Substitutions in a minibinder against a DUF2794 domain-containing protein

The target is a DUF2794 domain-containing protein from Alphaproteobacteria.

Target sequence: MLAQGESENVSQRAPQRGGATVFSRAELSKIFSIYGQFVAAGEWRDYAIDHLRDAAVFSVFRRASEMPLYRIEKRPKLAARQGAWVVVSMSGAILKRGHDLAQVLRVFDRKRLRLAD

Starting binder sequence: MSIRGRYRLVYRDENGKVNATNAVIIDDTLWVVFVIEKNGKKYTVLLEIDLKNKKVKVTVEEVKQ

A model of the two together, with the target as the first chain:
Amino acid sequence: MLAQGESENVSQRAPQRGGATVFSRAELSKIFSIYGQFVAAGEWRDYAIDHLRDAAVFSVFRRASEMPLYRIEKRPKLAARQGAWVVVSMSGAILKRGHDLAQVLRVFDRKRLRLAD
Amino acid sequence: MSIRGRYRLVYRDENGKVNATNAVIIDDTLWVVFVIEKNGKKYTVLLEIDLKNKKVKVTVEEVKQ
Repeated sequence: MLAQGESENVSQRAPQRGGATVFSRAELSKIFSIYGQFVAAGEWRDYAIDHLRDAAVFSVFRRASEMPLYRIEKRPKLAARQGAWVVVSMSGAILKRGHDLAQVLRVFDRKRLRLAD
Repeated sequence: MSIRGRYRLVYRDENGKVNATNAVIIDDTLWVVFVIEKNGKKYTVLLEIDLKNKKVKVTVEEVKQ
């Protein structure tokens, strides 16, 4: 199954394309759902998506001030450890990581965000 | 290899306010997120437009207070 790292000479499994880590459609659907809620609340106004070799990164911004407020990262090499999903704050602190994207995205729950921060 | 598309949608809502949102194409799917407000309630609208298969999925969610 994982061509994943061991590949026959052309490894590809884990949703990667040409050596990049990518978000799947189902993953993007979940991420954009949270993004839309925060856009509607006036807290986020823009995003960027980067598909990199070891990570796919969804960055959210309050506005064109250029510093992302948060990053939602998919890092497949961590899947067997603490999980492939990480949410990182602007300061670089890891706010939540885990194996299941939907659970990690709950860090953005309004009650939870206000109580835990 | 990174694949990105970036489009900016600009629209005028029913109150005359100009709004803008970004849209991207990833793997032949156009992703659009925007917000509608009606009678004091806000809704997010997510469009997943599959350009290869010519299908669209629309998800509408009310924004909780």

Every structure and binding outcome described here is predicted by computation rather than measured.

1. Lys42→Glu with Leu46→Thr is expected to reduce affinity sharply relative to the starting design, the initial template. Lys42 lies against target Ala40 and hydrogen-bonds to its backbone, while Leu46 covers target Phe32; their replacements only graze these residues. Hydrogen bonds to target Ser29 and Gln37 also disappear. A small, polar threonine is probably poor cover for the aromatic ring, although either substitution could contribute.

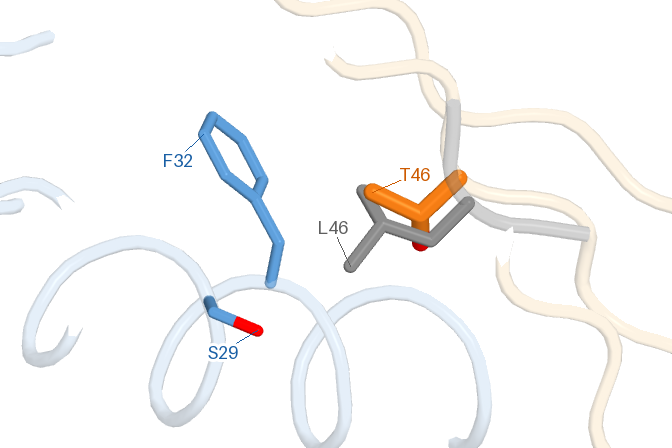
Leu46→Thr beside target Ser29 and Phe32, with the old side chain gray, the new one orange and target residues blue. Throughout, dashed lines are the polar contacts of just the one model drawn; the text counts only contacts that most of the models share.

2. The variant carrying Asn19→Lys and Thr29→Ile comes out behind in the prediction. Binder position 19 has no stable target contact in either form. Ile29 rests against target Arg25, which threonine hardly reaches, and binder Glu48 also packs against that arginine. These added contacts do not explain the setback.

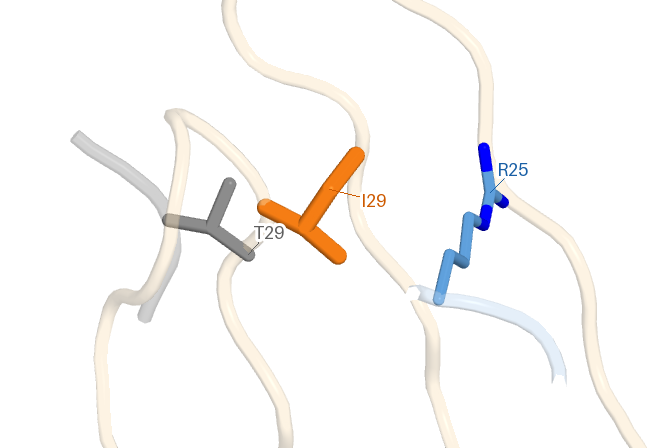
Thr29→Ile beside target Arg25.

3. Thr29→Ile with Lys42→Pro is computed to be favorable, and this variant becomes the template. Ile29 again meets target Arg25, plausibly along the hydrocarbon part of its side chain. Pro42 gives up the contacts with target Ala40. Target Gln37 exchanges its hydrogen bond to binder Glu61 for bonds to the backbone of binder Glu62 and Lys64, which may compensate.

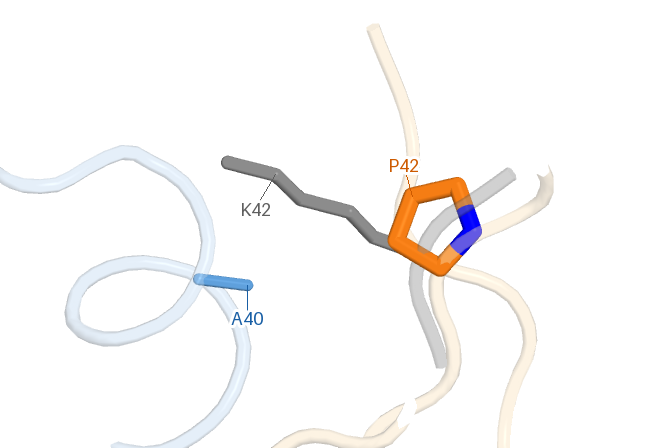
Lys42→Pro beside target Ala40.

4. With Ile26→Met and Glu48→Asp, the binder is predicted to bind much more weakly. Methionine keeps the contacts with target Leu28 and Ile49 and adds His51. The shorter aspartate retains the salt bridge to target Arg25 but no longer packs against it. Binder Asp50 gains a bridge to that arginine, while binder Asp27 loses its bridge to target Arg17. The losses apparently outweigh the gains.

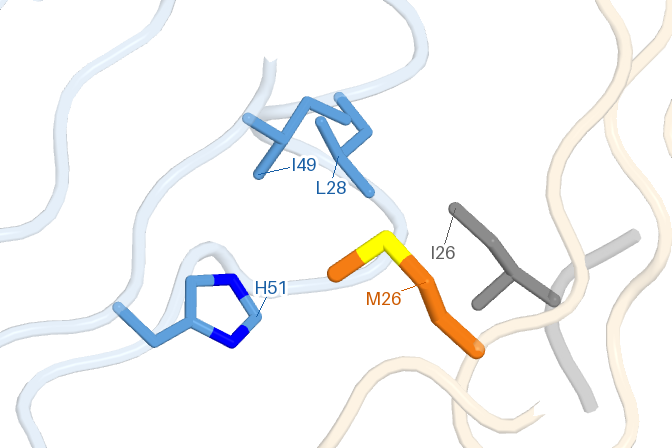
Ile26→Met among target Leu28, Ile49 and His51.

5. Thr44→Ser with Glu61→Ser leaves predicted affinity about the same, and the template stands. Lacking threonine's methyl group, Ser44 keeps target Gly36 but releases Gln37. Ser61 forfeits the hydrogen bond to target Ser33, and the binder's backbone bonds to target Gln37 also go. New contacts with target Arg25 and Ala41 may offset this.

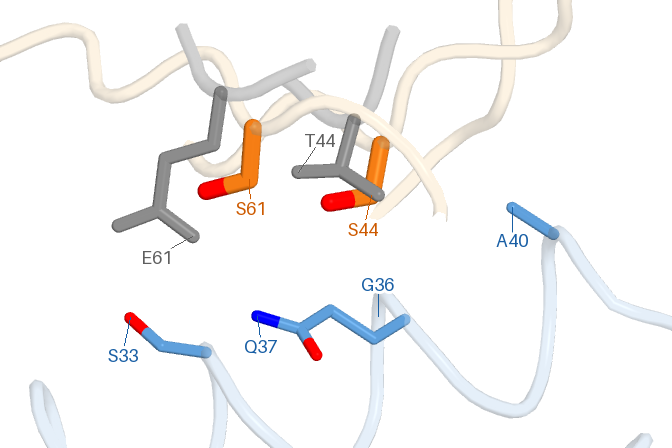
Thr44→Ser and Glu61→Ser near target Ser33, Gly36, Gln37 and Ala40.

6. Ala23→Phe with Ile29→Glu comes out far behind in the prediction, with no reliable placement of the binder. In the template, Ala23 just brushes target Tyr47 and Ile29 lies against target Arg25. The bulky ring may not fit, or glutamate may be a poor replacement for nonpolar packing, even beside a positive charge.

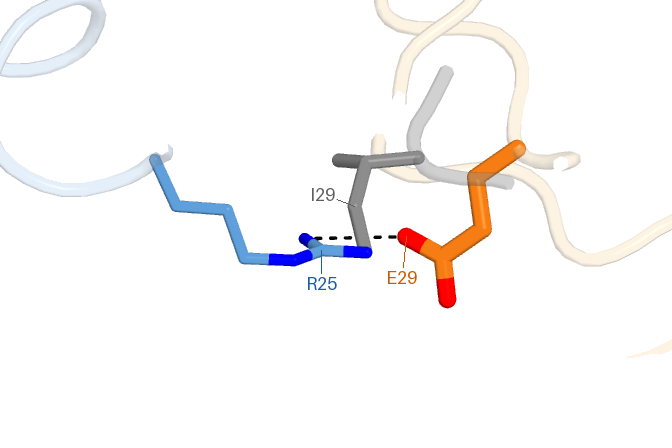
Ile29→Glu with target Arg25.

7. Combining Met1→Glu and Trp31→Tyr is computed to be unfavorable. Binder position 1 trades glancing contacts with target Ile49 and Asp50 for a main-chain hydrogen bond to His51. Trp31 spans target Arg25, Leu28, Ser29 and Phe32, whereas the smaller tyrosine here reaches only Leu28 and Phe32. Reduced coverage of the helix may matter, but so may the new terminal charge.

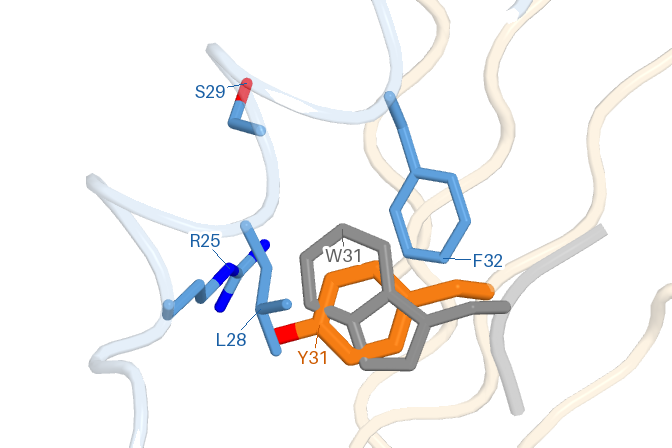
Trp31→Tyr against target Arg25, Leu28, Ser29 and Phe32.

8. Asn22→Glu with Ile29→Gln is expected to reduce affinity greatly, and no dependable complex emerges. Asn22 hydrogen-bonds to target Asp46 in the template, so glutamate would probably bring two negative charges together. Glutamine also puts a polar group in place of the isoleucine that rests on target Arg25.

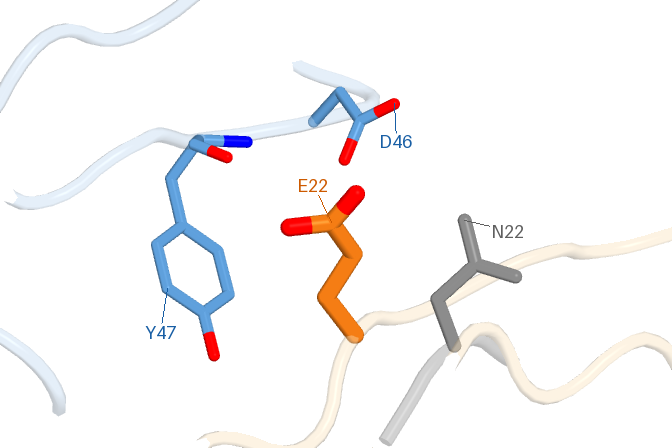
Asn22→Glu with target Asp46 and Tyr47.

9. The Gly5→Arg and Asn22→Asp variant is predicted to bind more weakly. Arg5 finds no lasting partner where glycine skims target Tyr47. Asp22 replaces the hydrogen bond to target Asp46 with a nearby like charge, making repulsion a reasonable inference. Binder Arg6 gains a hydrogen bond to the backbone of target Tyr47, but binder Val33 loses target Tyr35.

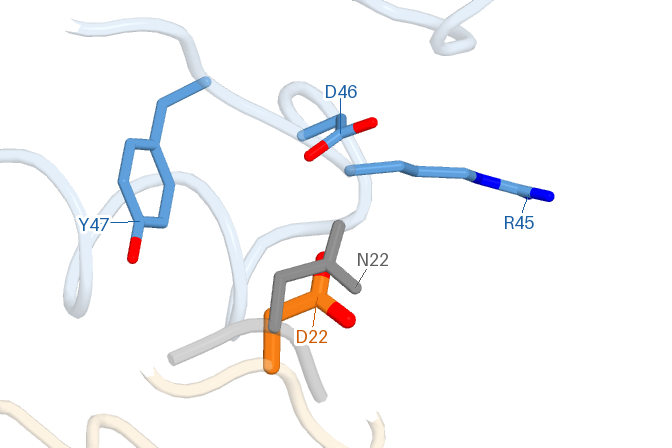
Asn22→Asp near target Arg45, Asp46 and Tyr47.

10. Gly5→Pro with Val32→Ala comes out ahead in the prediction, and both substitutions enter the template. The proline ring settles against target Tyr47, which glycine scarcely contacts, and may also stiffen the binder's loop. Binder position 32 has no stable target contact before or after, although an indirect effect is possible. The gain comes despite binder Asn22 losing its bond to target Asp46 and binder Ile26 leaving target Ile49.

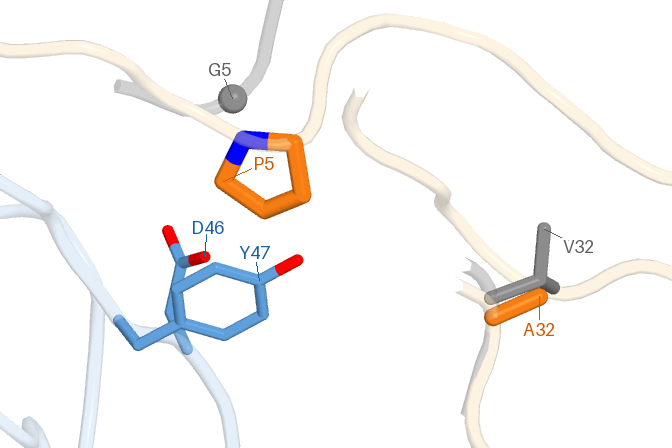
Gly5→Pro and Val32→Ala, shown with target Asp46 and Tyr47.

11. Ile26→Thr with Trp31→Leu is computed to be strongly unfavorable, leaving the bound arrangement uncertain. In the template, both original residues touch target Leu28, and Trp31 also covers target Arg25, Ser29 and Phe32. Shrinking both probably removes too much nonpolar surface from this patch.

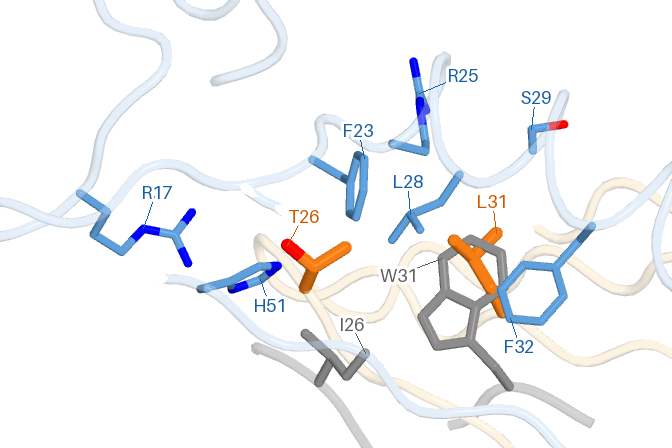
Trp31→Leu and Ile26→Thr with target residues including Arg25, Leu28, Ser29 and Phe32.

12. Pairing Trp31→Tyr with Thr44→Ser makes little difference to predicted affinity, so neither is adopted. Tyrosine here retains target Arg25, Leu28 and Phe32, and the Ser29 it vacates hydrogen-bonds to binder Glu48. Ser44 again holds target Gly36 without Gln37. A smaller aromatic ring thus seems adequate on this helix.

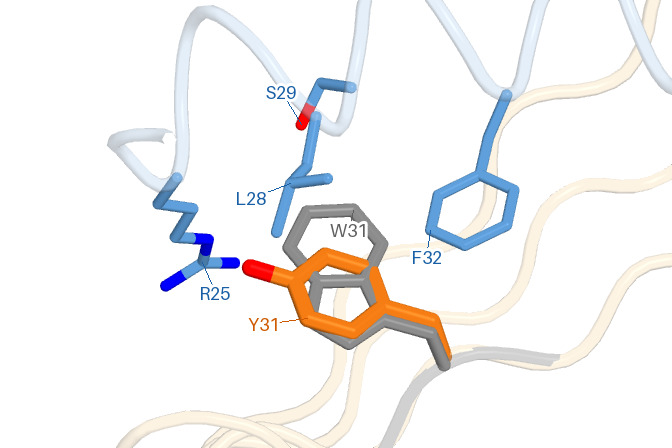
Trp31→Tyr beside target Arg25, Leu28, Ser29 and Phe32.

13. Thr44→Ser with Glu61→Thr comes out about level in the prediction, and the template is unchanged. Ser44 loses its packing against target Gln37, and Thr61 only brushes that residue instead of hydrogen-bonding to target Ser33. Neither lost contact appears essential.

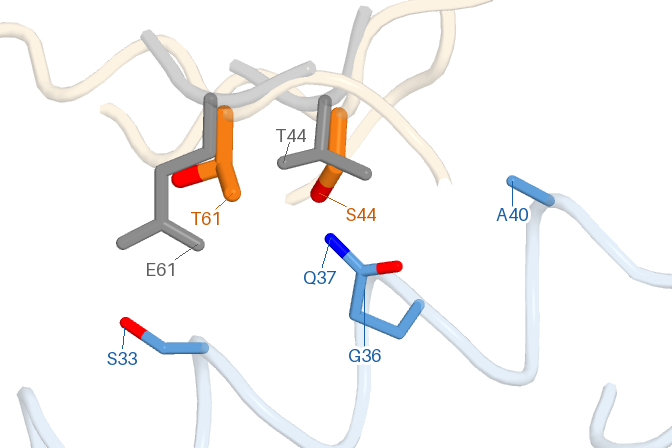
Thr44→Ser and Glu61→Thr near target Ser33, Gly36, Gln37 and Ala40.

14. For Ile3→Glu with Leu46→Ile, binding is predicted to be far weaker. Glu3 preserves the main-chain hydrogen bond to target Ile49 but loses the packing against it. Ile46 keeps target Phe32 and adds Ser33. The likelier cause is a charged group displacing a hydrophobic contact between paired strands, though the altered branching at binder position 46 may contribute.

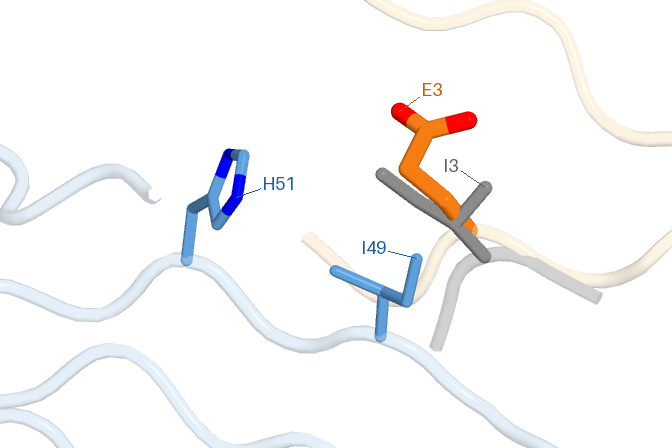
Ile3→Glu beside target Ile49 and His51.

15. Arg4→Asp with Glu61→Gln is expected to reduce affinity substantially. Gln61 preserves the hydrogen bond to target Ser33, whereas Asp4 loses both the salt bridge to target Asp46 and the packing against Ala48. The binder shifts, its Ser2 and Ile3 releasing target Asp50 and Ile49 as its Asn22 gains a backbone hydrogen bond to target Tyr47. Charge reversal probably disrupts the strand pairing.

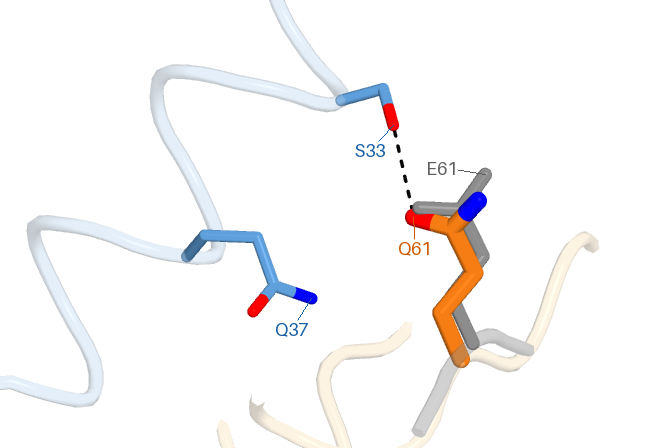
Glu61→Gln beside target Ser33 and Gln37.

16. The variant with Pro5→Glu and Ile26→Glu falls far behind in the prediction and has no convincing binding geometry. The template's Pro5 and Ile26 lie against target Tyr47 and Leu28, respectively. Carboxylates would presumably shed water at these largely nonpolar sites with little in return.

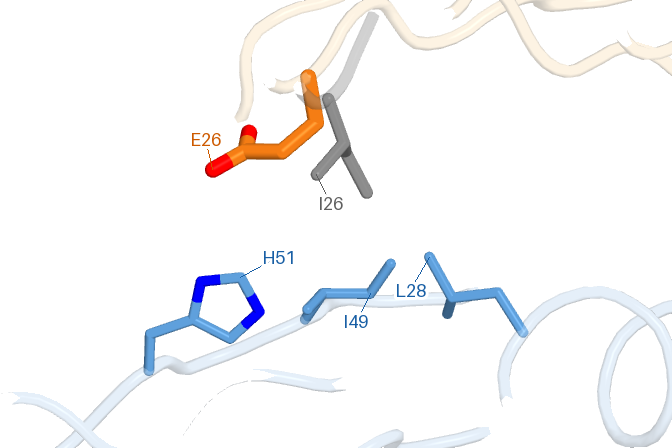
Ile26→Glu, with the variant overlaid on the template's pose, near target Leu28, Ile49 and His51.

17. Ser2→Arg with Trp31→Tyr is expected to enhance affinity, giving a new template. Where serine offers a hydrogen bond to target Asp50, arginine forms a salt bridge and packs against both Asp50 and Ala48. Tyr31 keeps target Arg25, Leu28 and Phe32, leaving Ser29 to bond with binder Glu48. Since earlier tyrosine variants show no gain, arginine is the likelier source, although it is not tested alone.

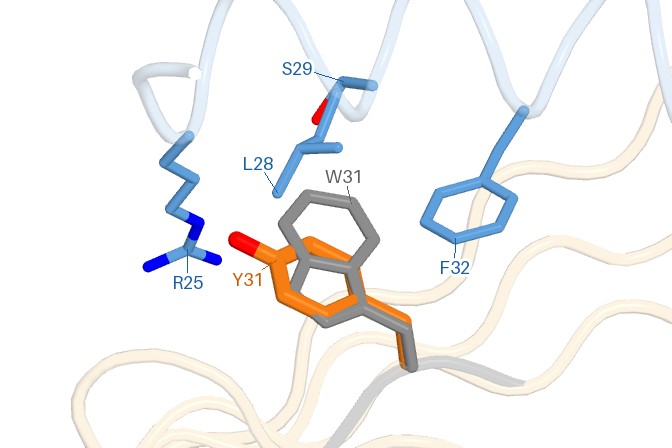
Trp31→Tyr with target Arg25, Leu28, Ser29 and Phe32.

18. Asp27→Trp with Thr44→Ser is computed to be unfavorable. Tryptophan exchanges the salt bridge to target Arg17 for packing against target Pro15 and Gln16, and binder Ile26 loses target Leu28. Ser44 again releases target Gln37. Because that serine appears in several neutral variants, the loop substitution is the more probable cause.

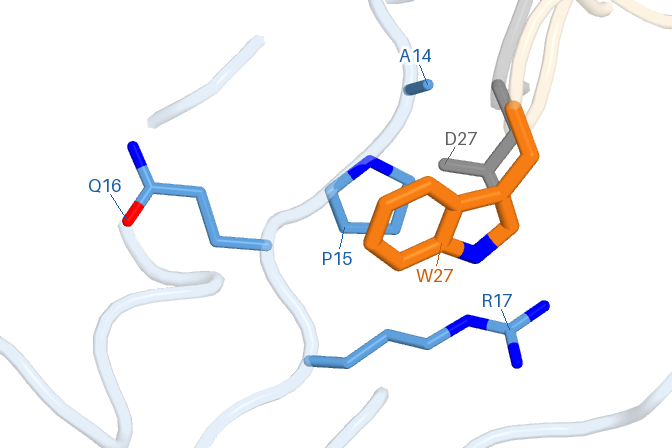
Asp27→Trp near target Ala14, Pro15, Gln16 and Arg17.

The best design is variant 17, which carries Ser2→Arg, Gly5→Pro, Thr29→Ile, Trp31→Tyr, Val32→Ala and Lys42→Pro. It has a confidently modelled interface and is predicted to bind much more tightly than the starting design.

Final binder sequence: MRIRPRYRLVYRDENGKVNATNAVIIDDILYAVFVIEKNGKPYTVLLEIDLKNKKVKVTVEEVKQ

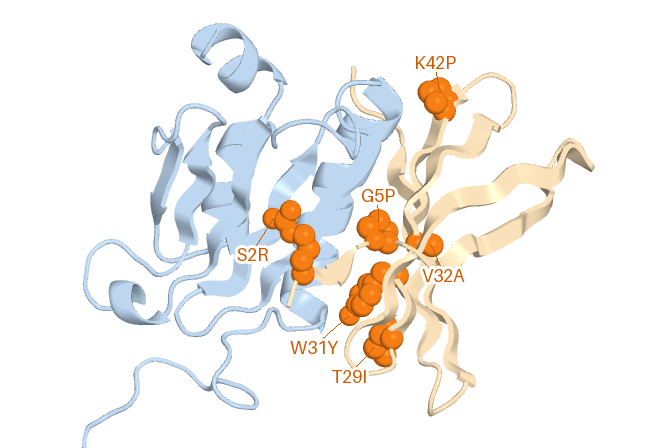
The final complex, with the target pale blue, the binder pale orange and side chains that differ from the start as orange spheres.

Along the target strand from Asp46 to Asp50, the predictions favor backbone pairing supported by complementary side chains. Arginines at binder positions 2 and 4 meet target Asp50 and Asp46, hydrophobic Ile3 between them meets target Ile49, and binder Pro5 and Val24 cover target Tyr47.

On the target helix, they favor nonpolar cover for Leu28 and Phe32, supplied by binder Ile26, Val33, Leu46 and either tryptophan or tyrosine at position 31. The target's arginines are matched too: Arg25 by binder Ile29 and Glu48, and Arg17 by binder Asp27. Binder positions 44 and 61 tolerate smaller polar residues.

The predictions argue against acidic residues at binder positions 3, 4 and 22, polar replacements for binder Ile26 or Ile29, and loss of the aromatic ring at position 31. Because the substitutions come in pairs, these preferences for individual positions remain inferences.